# Designing a nanobody against a DUF2750 domain-containing protein

The target is a DUF2750 domain-containing protein from Pseudomonadota.

Target sequence: MKVNPKQIQAVLTLSPERRFEHFLKVVTDQELVWGLYHDGWAMAADDEGVPAFPLWPREEYAELNAIGEWESFTPKSISLADLMGEFLPGFQEKQMLPCIFLTPGGRGLTPTVEQLREAINAELQRY

Starting nanobody, numbered sequentially along the chain: DVQLVESGGGLVQPGGSLRLSCAASESSISGLIAAWYRQGPGEQRELVAVIFVYDYKRYADSVKGRFTISRDNAKNMVYLLMSNLRPEDTAVYYCNRGANSPWGQGTQVTVSS

Modelled complex:
């Protein structure tokens, strides 16, 4: 159930593109994604200042990012159904991007909502 | 997520000013983003201004230098100070915390001579 420390370290050293692939596999298998929450969801920004919603494939990875401005935030799960049916449409409506697998001191990928939806749907077809 | 309540809209002449208010009575807005959107007649809702956790602020190009977003954590309030208003600023203004947060009723701003 929990990810061991060596596995965490190995995943964190992957490129953002590889972390995105890992994200897709874990999220479609577990049917959960994780954000950080404290009376509302944590939000980041891309290089242009566009609001970006950070998403992680597991609680442990989200928790690692509960530092600095987010130190009072805790991981909170979102079902894959809610991600696809409620959150992704909401991001598009609110001109926000998903931010996939942000790491401490690093960057996450910020695909468009449509790119993420297509990637998740493609991964789901493999089951 | 708690629905936010907008107020402070009204009729103003070009070049005038208004301050919009956004309240959340039952939960803290400290440490969260807040954003102002607007929707003009026949248009899609557009993002106008964002205030982030450490009060970093971003504005749409169309309002830079004229609008100021701010936050008062003690009062649990977010504000949008609009200066040098123009007819194209006429819209219903909404505040929102992003993600899946529900929209409020908004507050109408009308800029007309």
């Amino acid at each position: 159930m929990k990810v061991n420390p060596k596995q965490i370290q190995a995943v964190l050293t992957l490129s953002p593109e590889r972390r995105f692939e890992h994200f897709l596999k874990v999220v479609t298998d577990q049917e959960l994604v994780w954000g950080l929450y404290h009376d509302g969801w944590a939000m980041a920004a891309d290089d242009e200042g566009v609001p970006a919603f950070p998403l992680w494939p597991r609680e442990e990875y989200a928790e690692l990012n509960a530092i600095g401005e987010w130190e009072s935030f805790t991981p909170k799960s979102i079902s894959l159904a809610d991600l696809m049916g409620e959150f992704l449409p909401g991001f598009q409506e609110k001109q926000m991007l998903p931010c996939i697998f942000l790491t401490p001191g690093g960057r996450g990928l910020t695909p468009t909502v449509e790119q993420l939806r297509e990637a998740i749907n493609a991964e789901l077809q493999r089951y | 997520d708690v629905q936010l309540v907008e107020s402070g809209g009204g009729l103003v002449q070009p070049g005038g000013s208004l301050r919009l208010s956004c309240a959340a009575s039952e939960s803290s807005i400290s440490g969260l983003i807040a954003a102002w959107y607007r929707q003009g007649p026949g248009e899609q809702r557009e993002l106008v201004a964002v205030i982030f956790v450490y009060d970093y602020k971003r504005y749409a190009d169309s309002v830079k230098g004229r609008f100021t977003i701010s936050r008062d954590n003690a009062k649990n309030m977010v504000y949008l100070l609009m200066s040098n208003l123009r007819p194209e600023d006429t819209a219903v203004y909404y505040c929102n915390r992003g993600a899946n947060s529900p929209w409020g009723q908004g507050t109408q701003v009308t800029v007309s001579s």

All structures and binding outcomes here are computed predictions, and none has been tested by experiment.

## Across the three CDR loops

How does Y54H, in the binder's CDR2, compare with the baseline, the best design so far? It is predicted to bind about as well, and the starting design stays. The tyrosine rests against target E69 and hydrogen-bonds to its backbone. Histidine also touches and hydrogen-bonds to E69, while binder Y56 picks up contact with target G49. The two polar rings seem roughly interchangeable here.

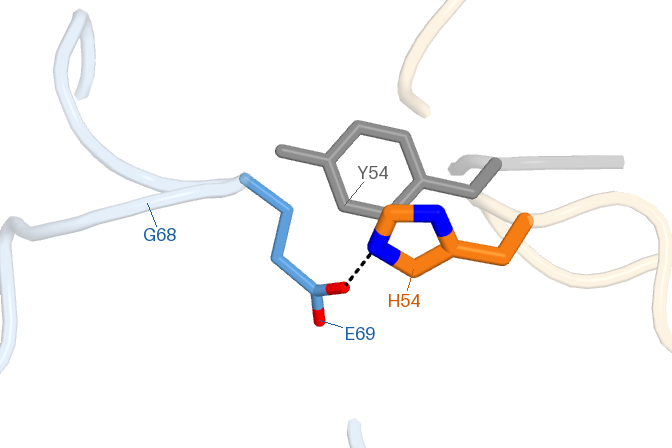
Y54H beside target G68 and E69, with the old side chain in gray, the new one in orange and target residues in blue. The close-ups each come from a single predicted structure, whose polar contacts are dashed; a bond that most other predictions lack is treated as absent in the text.

What happens with G98Y in CDR3? This candidate underperforms badly in silico. The glycine only grazes target K94 and M96, and with tyrosine the binder cannot be placed reliably. A large ring may not fit where there was no side chain, or the loop may need glycine's flexibility.

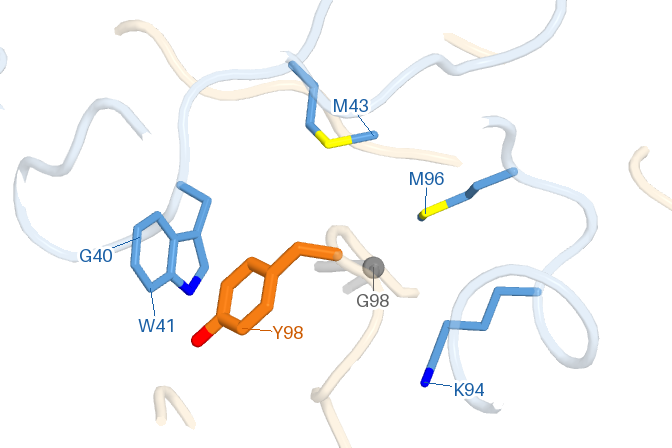
G98Y with target G40, W41, M43, K94 and M96.

What does S28E do in CDR1? Predicted binding is far worse. The serine sits at the fringe of the interface, just brushing target D39, and the glutamate version has no dependable binding arrangement. Repulsion between two nearby acids is a plausible cause.

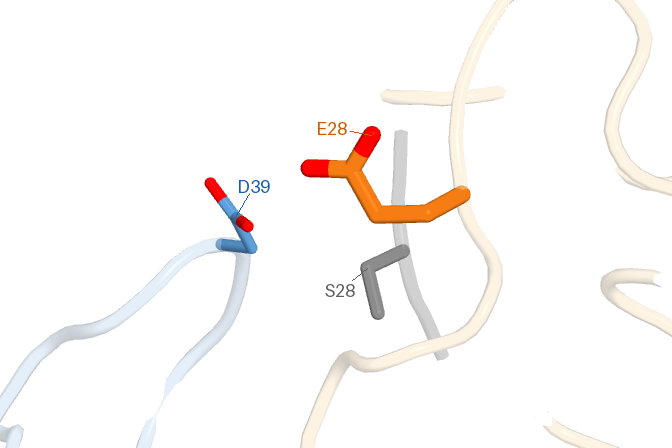
S28E near target D39.

How does the CDR3 swap N96L fare? It is predicted to bind much worse. The asparagine lies against target K94, a helix residue, and hydrogen-bonds to it. Leucine is similar in size but has no polar group to offer the lysine, which may be why the modelled complex becomes uncertain.

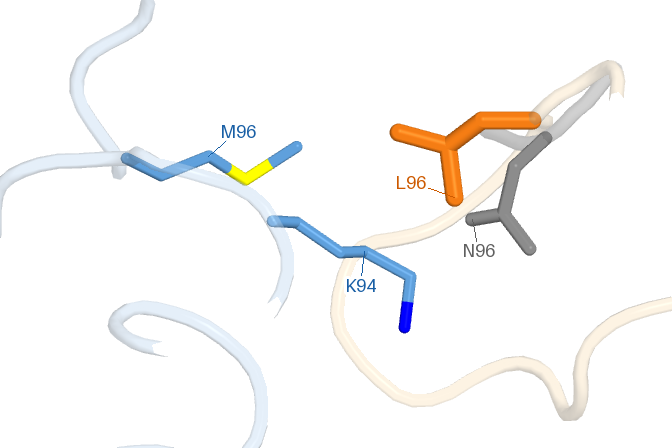
N96L with target K94 and M96.

Where does G31P, in CDR1, leave the design? It falls far below the baseline in silico. The glycine makes only glancing contact with target F73, so direct contacts do little to explain why no reliable complex emerges. Proline restricts the backbone and could reshape the loop.

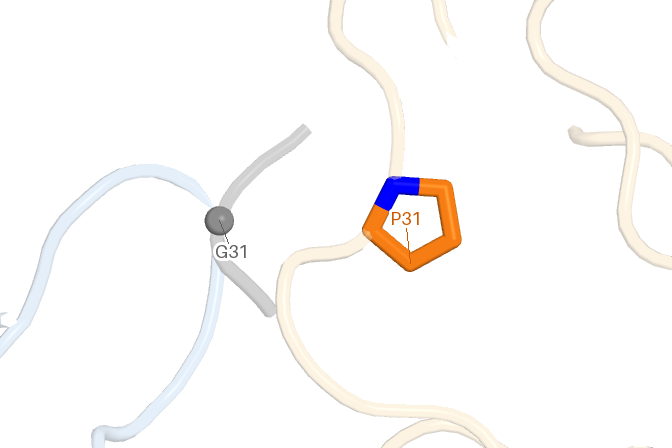
G31P, with the variant laid onto the earlier design's pose and no target residue close enough to be drawn.

What comes of F52Y in CDR2? The candidate is predicted to bind far worse. The phenylalanine sits against target A45 and P51, a nonpolar patch on the strands, whereas the tyrosine variant finds no convincing placement. The only addition is a hydroxyl, which may lack room or a hydrogen-bonding partner there.

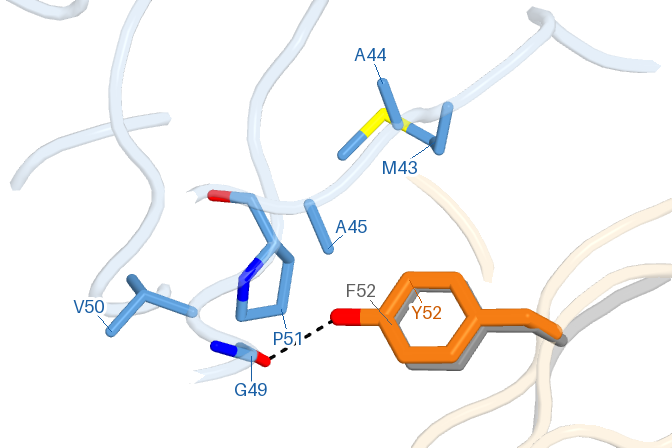
F52Y with target M43, A44, A45, G49, V50 and P51.

Back in CDR1, what is the effect of G31A? It underperforms by a wide margin in silico. As with proline, the modelled complex becomes unreliable, although the glycine scarcely meets target F73. Since even a methyl group is costly, the loop may need a backbone shape or a tight fit that glycine allows.

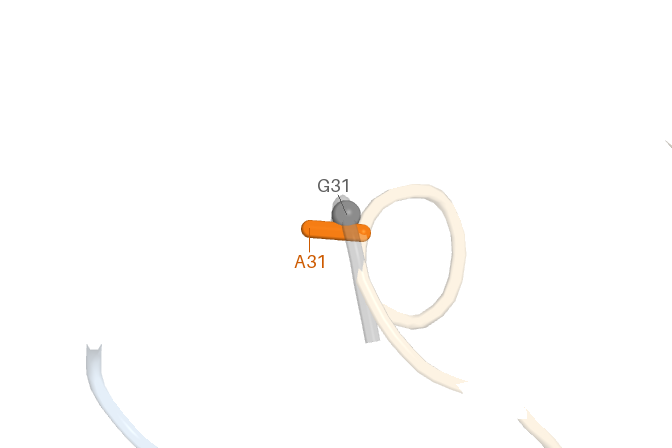
G31A, with no target residue close enough to be drawn.

How does the neighbouring CDR1 swap, L32D, turn out? Much worse binding is predicted. The leucine nestles against target G40 and F73, and with aspartate the binder's position is in doubt. The swap probably costs twice, removing a hydrophobic contact and putting a negative charge near target D39.

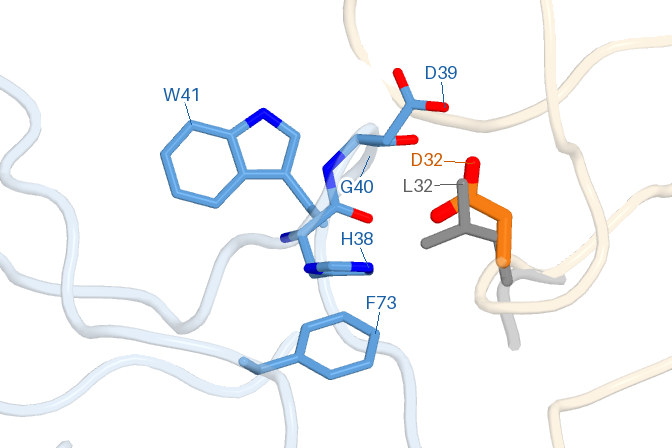
L32D with target H38, D39, G40, W41 and F73.

What follows from S101G in CDR3? This candidate is predicted to bind far worse. The serine hydrogen-bonds to target K94 through its own backbone. Glycine could in principle keep that bond, yet it gives no trustworthy complex, so the serine side chain may help hold the loop in shape.

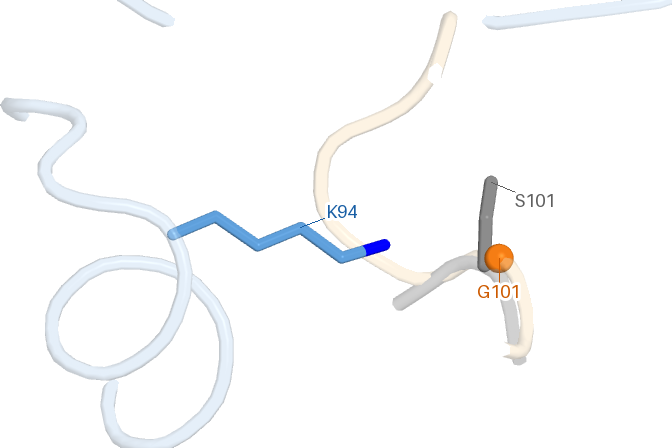
S101G beside target K94.

## CDR2 positions 54 and 58

What does Y54N do to the design? It strongly outperforms the baseline in silico and takes its place. Asparagine stays against target E69 but gives up the tyrosine's hydrogen bond, while binder I33 gains contact with target P51. Histidine kept both a ring and a hydrogen bond and made little difference. Shedding the ring may therefore let the binder settle more closely onto the target, which would outweigh the lost bond.

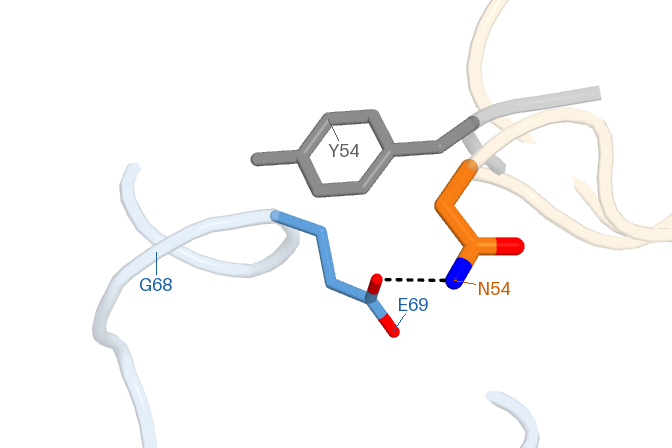
Y54N beside target G68 and E69.

With N54 in place, how does R58N perform? It is predicted to bind better and becomes the baseline. The arginine touches target G49 and hydrogen-bonds to the backbone of E48. Asparagine keeps both interactions and adds a hydrogen bond to the backbone of G49. A short amide seems to match this exposed backbone better than a long, charged side chain does, even beside a glutamate.

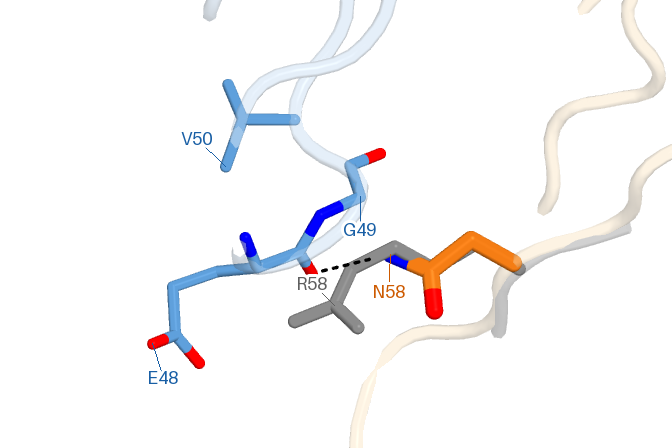
R58N with target E48, G49 and V50.

## CDR1 and CDR3

What is the result of I29S in CDR1? The candidate underperforms in silico, so the Y54N/R58N baseline stands. The isoleucine has no consistent contact with the target. Serine just reaches target D39, but binder R97 loses its hydrogen bond to the backbone of that residue. The isoleucine may be supporting the loops from within the binder.

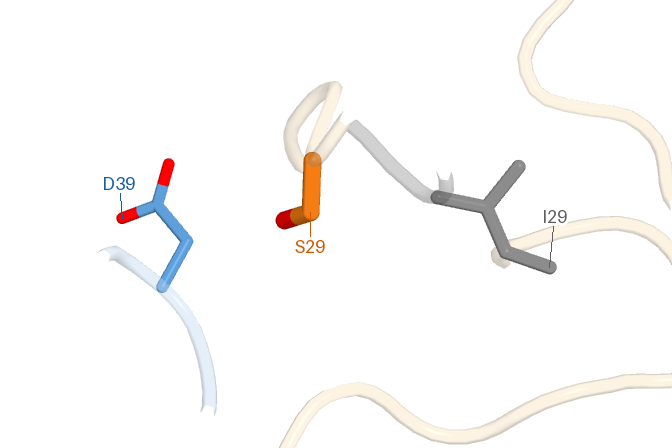
I29S near target D39, with the old binder laid onto the new pose.

How does N100F in CDR3 compare? Its predicted binding is far worse. The asparagine lies against E86 and F87 on the target helix and hydrogen-bonds to E86. Phenylalanine touches target W41 and F87 but loses E86, while binder A99 comes away from F87 and binder W103 no longer rests on target E93. An aromatic neighbourhood might seem to invite another ring, but this one appears to push CDR3 out of position and forfeits a polar anchor.

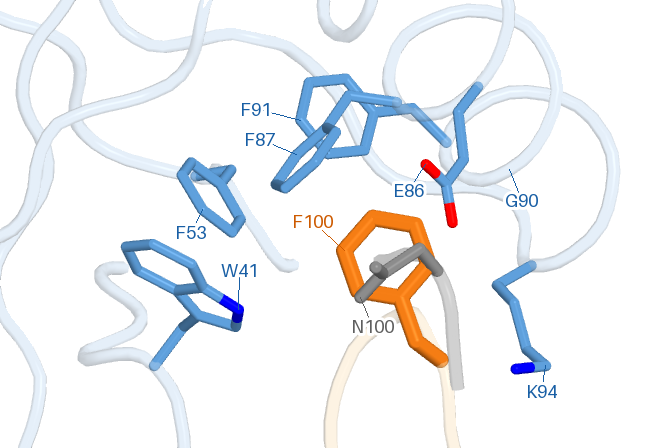
N100F with target W41, F53, E86, F87, G90, F91 and K94.

What about R97W, also in CDR3? It is predicted to bind worse. The arginine hydrogen-bonds to the backbone of target D39, whereas tryptophan makes no lasting contact. Binder N96 trades its close fit against target K94 for a hydrogen bond, and binder A99 loses target F87. Arginine's reach and positive charge probably suit this acidic loop better than a rigid ring does.

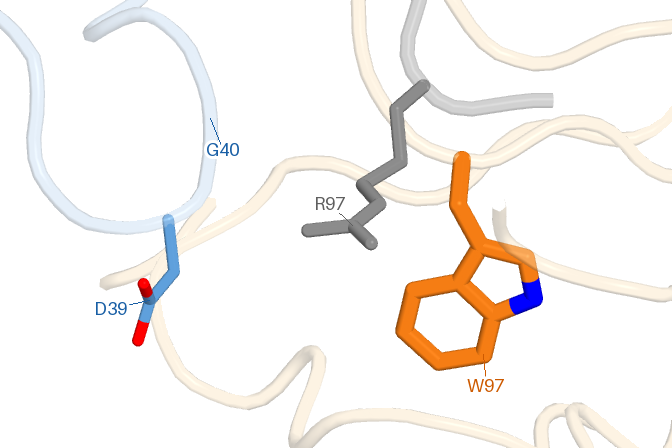
R97W with target D39 and G40.

How does S101R fare in the same loop? It underperforms severely in silico. The serine's backbone bonds to target K94, but with arginine the binder has no reliable placement. Crowding or repulsion from the lysine could be responsible. Together with the glycine result, this suggests a need for a side chain that is present but small.

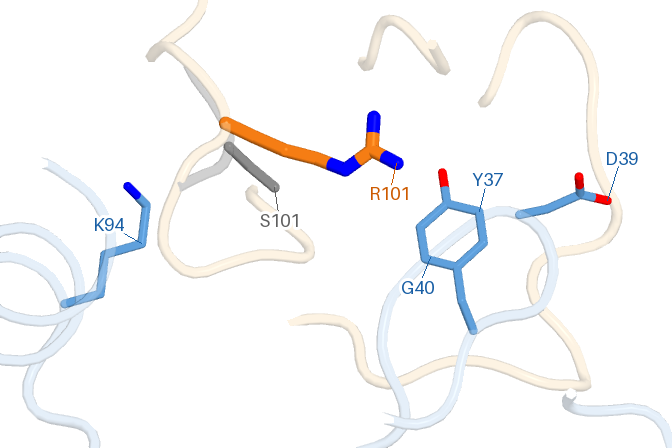
S101R with target Y37, D39, G40 and K94.

## CDR2 positions 50 to 53

What happens with V50F? The candidate is predicted to bind much worse. The valine touches target P51, and the phenylalanine version yields only an uncertain complex. Both side chains are hydrophobic, so size is the likely problem: the ring may hold the binder away from the target's strands.

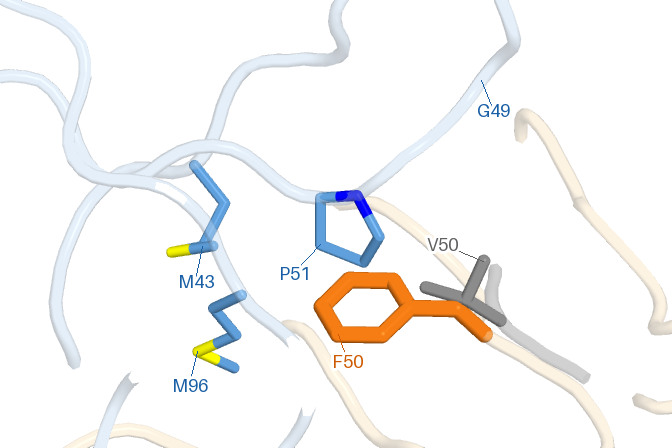
V50F with target M43, G49, P51 and M96.

Where does V53G take the design? It outperforms the baseline in silico and is carried forward. The valine presses against target E69, which glycine only skims. Binder S27 gains a hydrogen bond to the backbone of target D39, while binder V50 loses contact with target P51. These shifts suggest that removing bulk beside E69 lets the binder sit at a slightly different angle, echoing the result with asparagine at position 54.

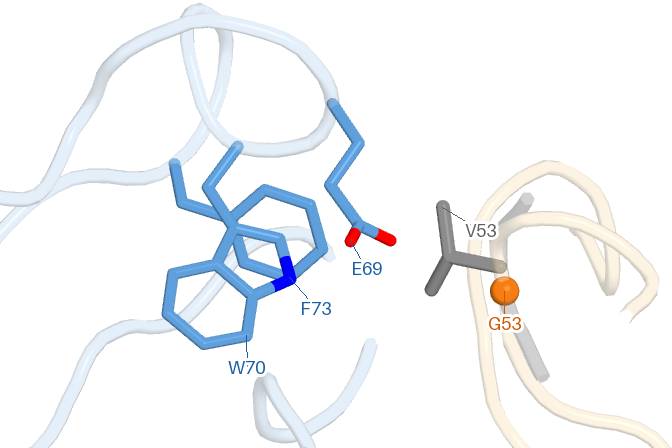
V53G with target E69, W70 and F73.

What does F52E do on this baseline? Predicted binding is far worse, and the swap is dropped. The phenylalanine now covers target A44, A45 and P51, of which glutamate keeps only A45. Binder Y56 also loses target A45 and G49, and the bond from binder S27 to target D39 disappears. As with tyrosine, a polar group seems poorly suited to this nonpolar patch.

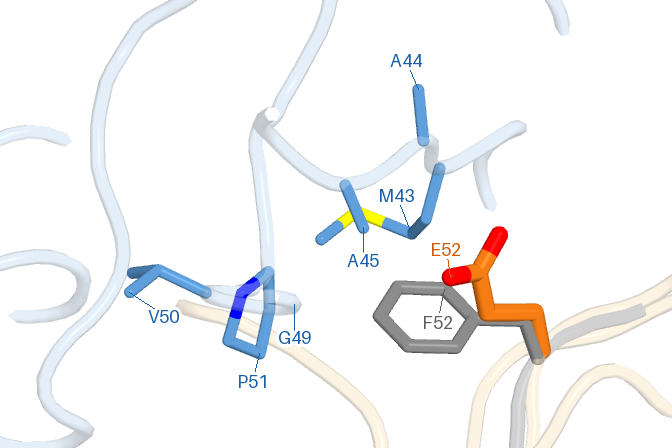
F52E with target M43, A44, A45, G49, V50 and P51.

## The interface as a whole

The best design carries V53G/Y54N/R58N, all in CDR2. It is predicted to bind far better than the starting nanobody, and its interface is modelled with confidence.

Final sequence: DVQLVESGGGLVQPGGSLRLSCAASESSISGLIAAWYRQGPGEQRELVAVIFGNDYKNYADSVKGRFTISRDNAKNMVYLLMSNLRPEDTAVYYCNRGANSPWGQGTQVTVSS

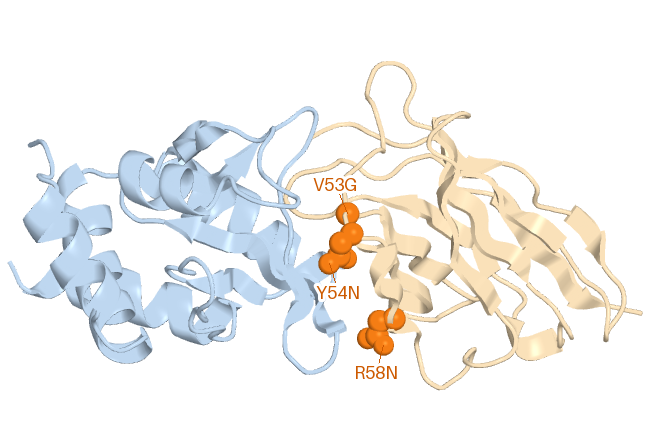
The final complex, with the target in pale blue, the binder in pale orange and the side chains that differ from the start as orange spheres.

Against the target's helix, the predictions favor small or polar CDR3 residues. Binder N96, A99 and S101 gather around target K94, binder N100 hydrogen-bonds to target E86, and binder G98 appears to need its small size. The binder's framework residues Y37, R45 and W103 also engage target E93 to Q95, though no swap tests them.

On the target's nonpolar surfaces, the predictions favor well-fitted hydrophobic side chains: binder F52 over A44, A45 and P51, and binder L32 against G40 and F73. Near target D39, they favor keeping binder R97 for its hydrogen bond, along with binder I29 and G31, which probably shape CDR1. Elsewhere in CDR2 they favor compact residues, with binder G53 and N54 beside target E69 and binder N58 bonding to the backbone of target E48 and G49.

The swaps to avoid, by these predictions, are those that put acids near target D39, polar groups at binder position 52, leucine at 96, or large rings at 50, 97, 98 and 100. Binder position 101 is best left as serine, since both glycine and arginine underperform there in silico.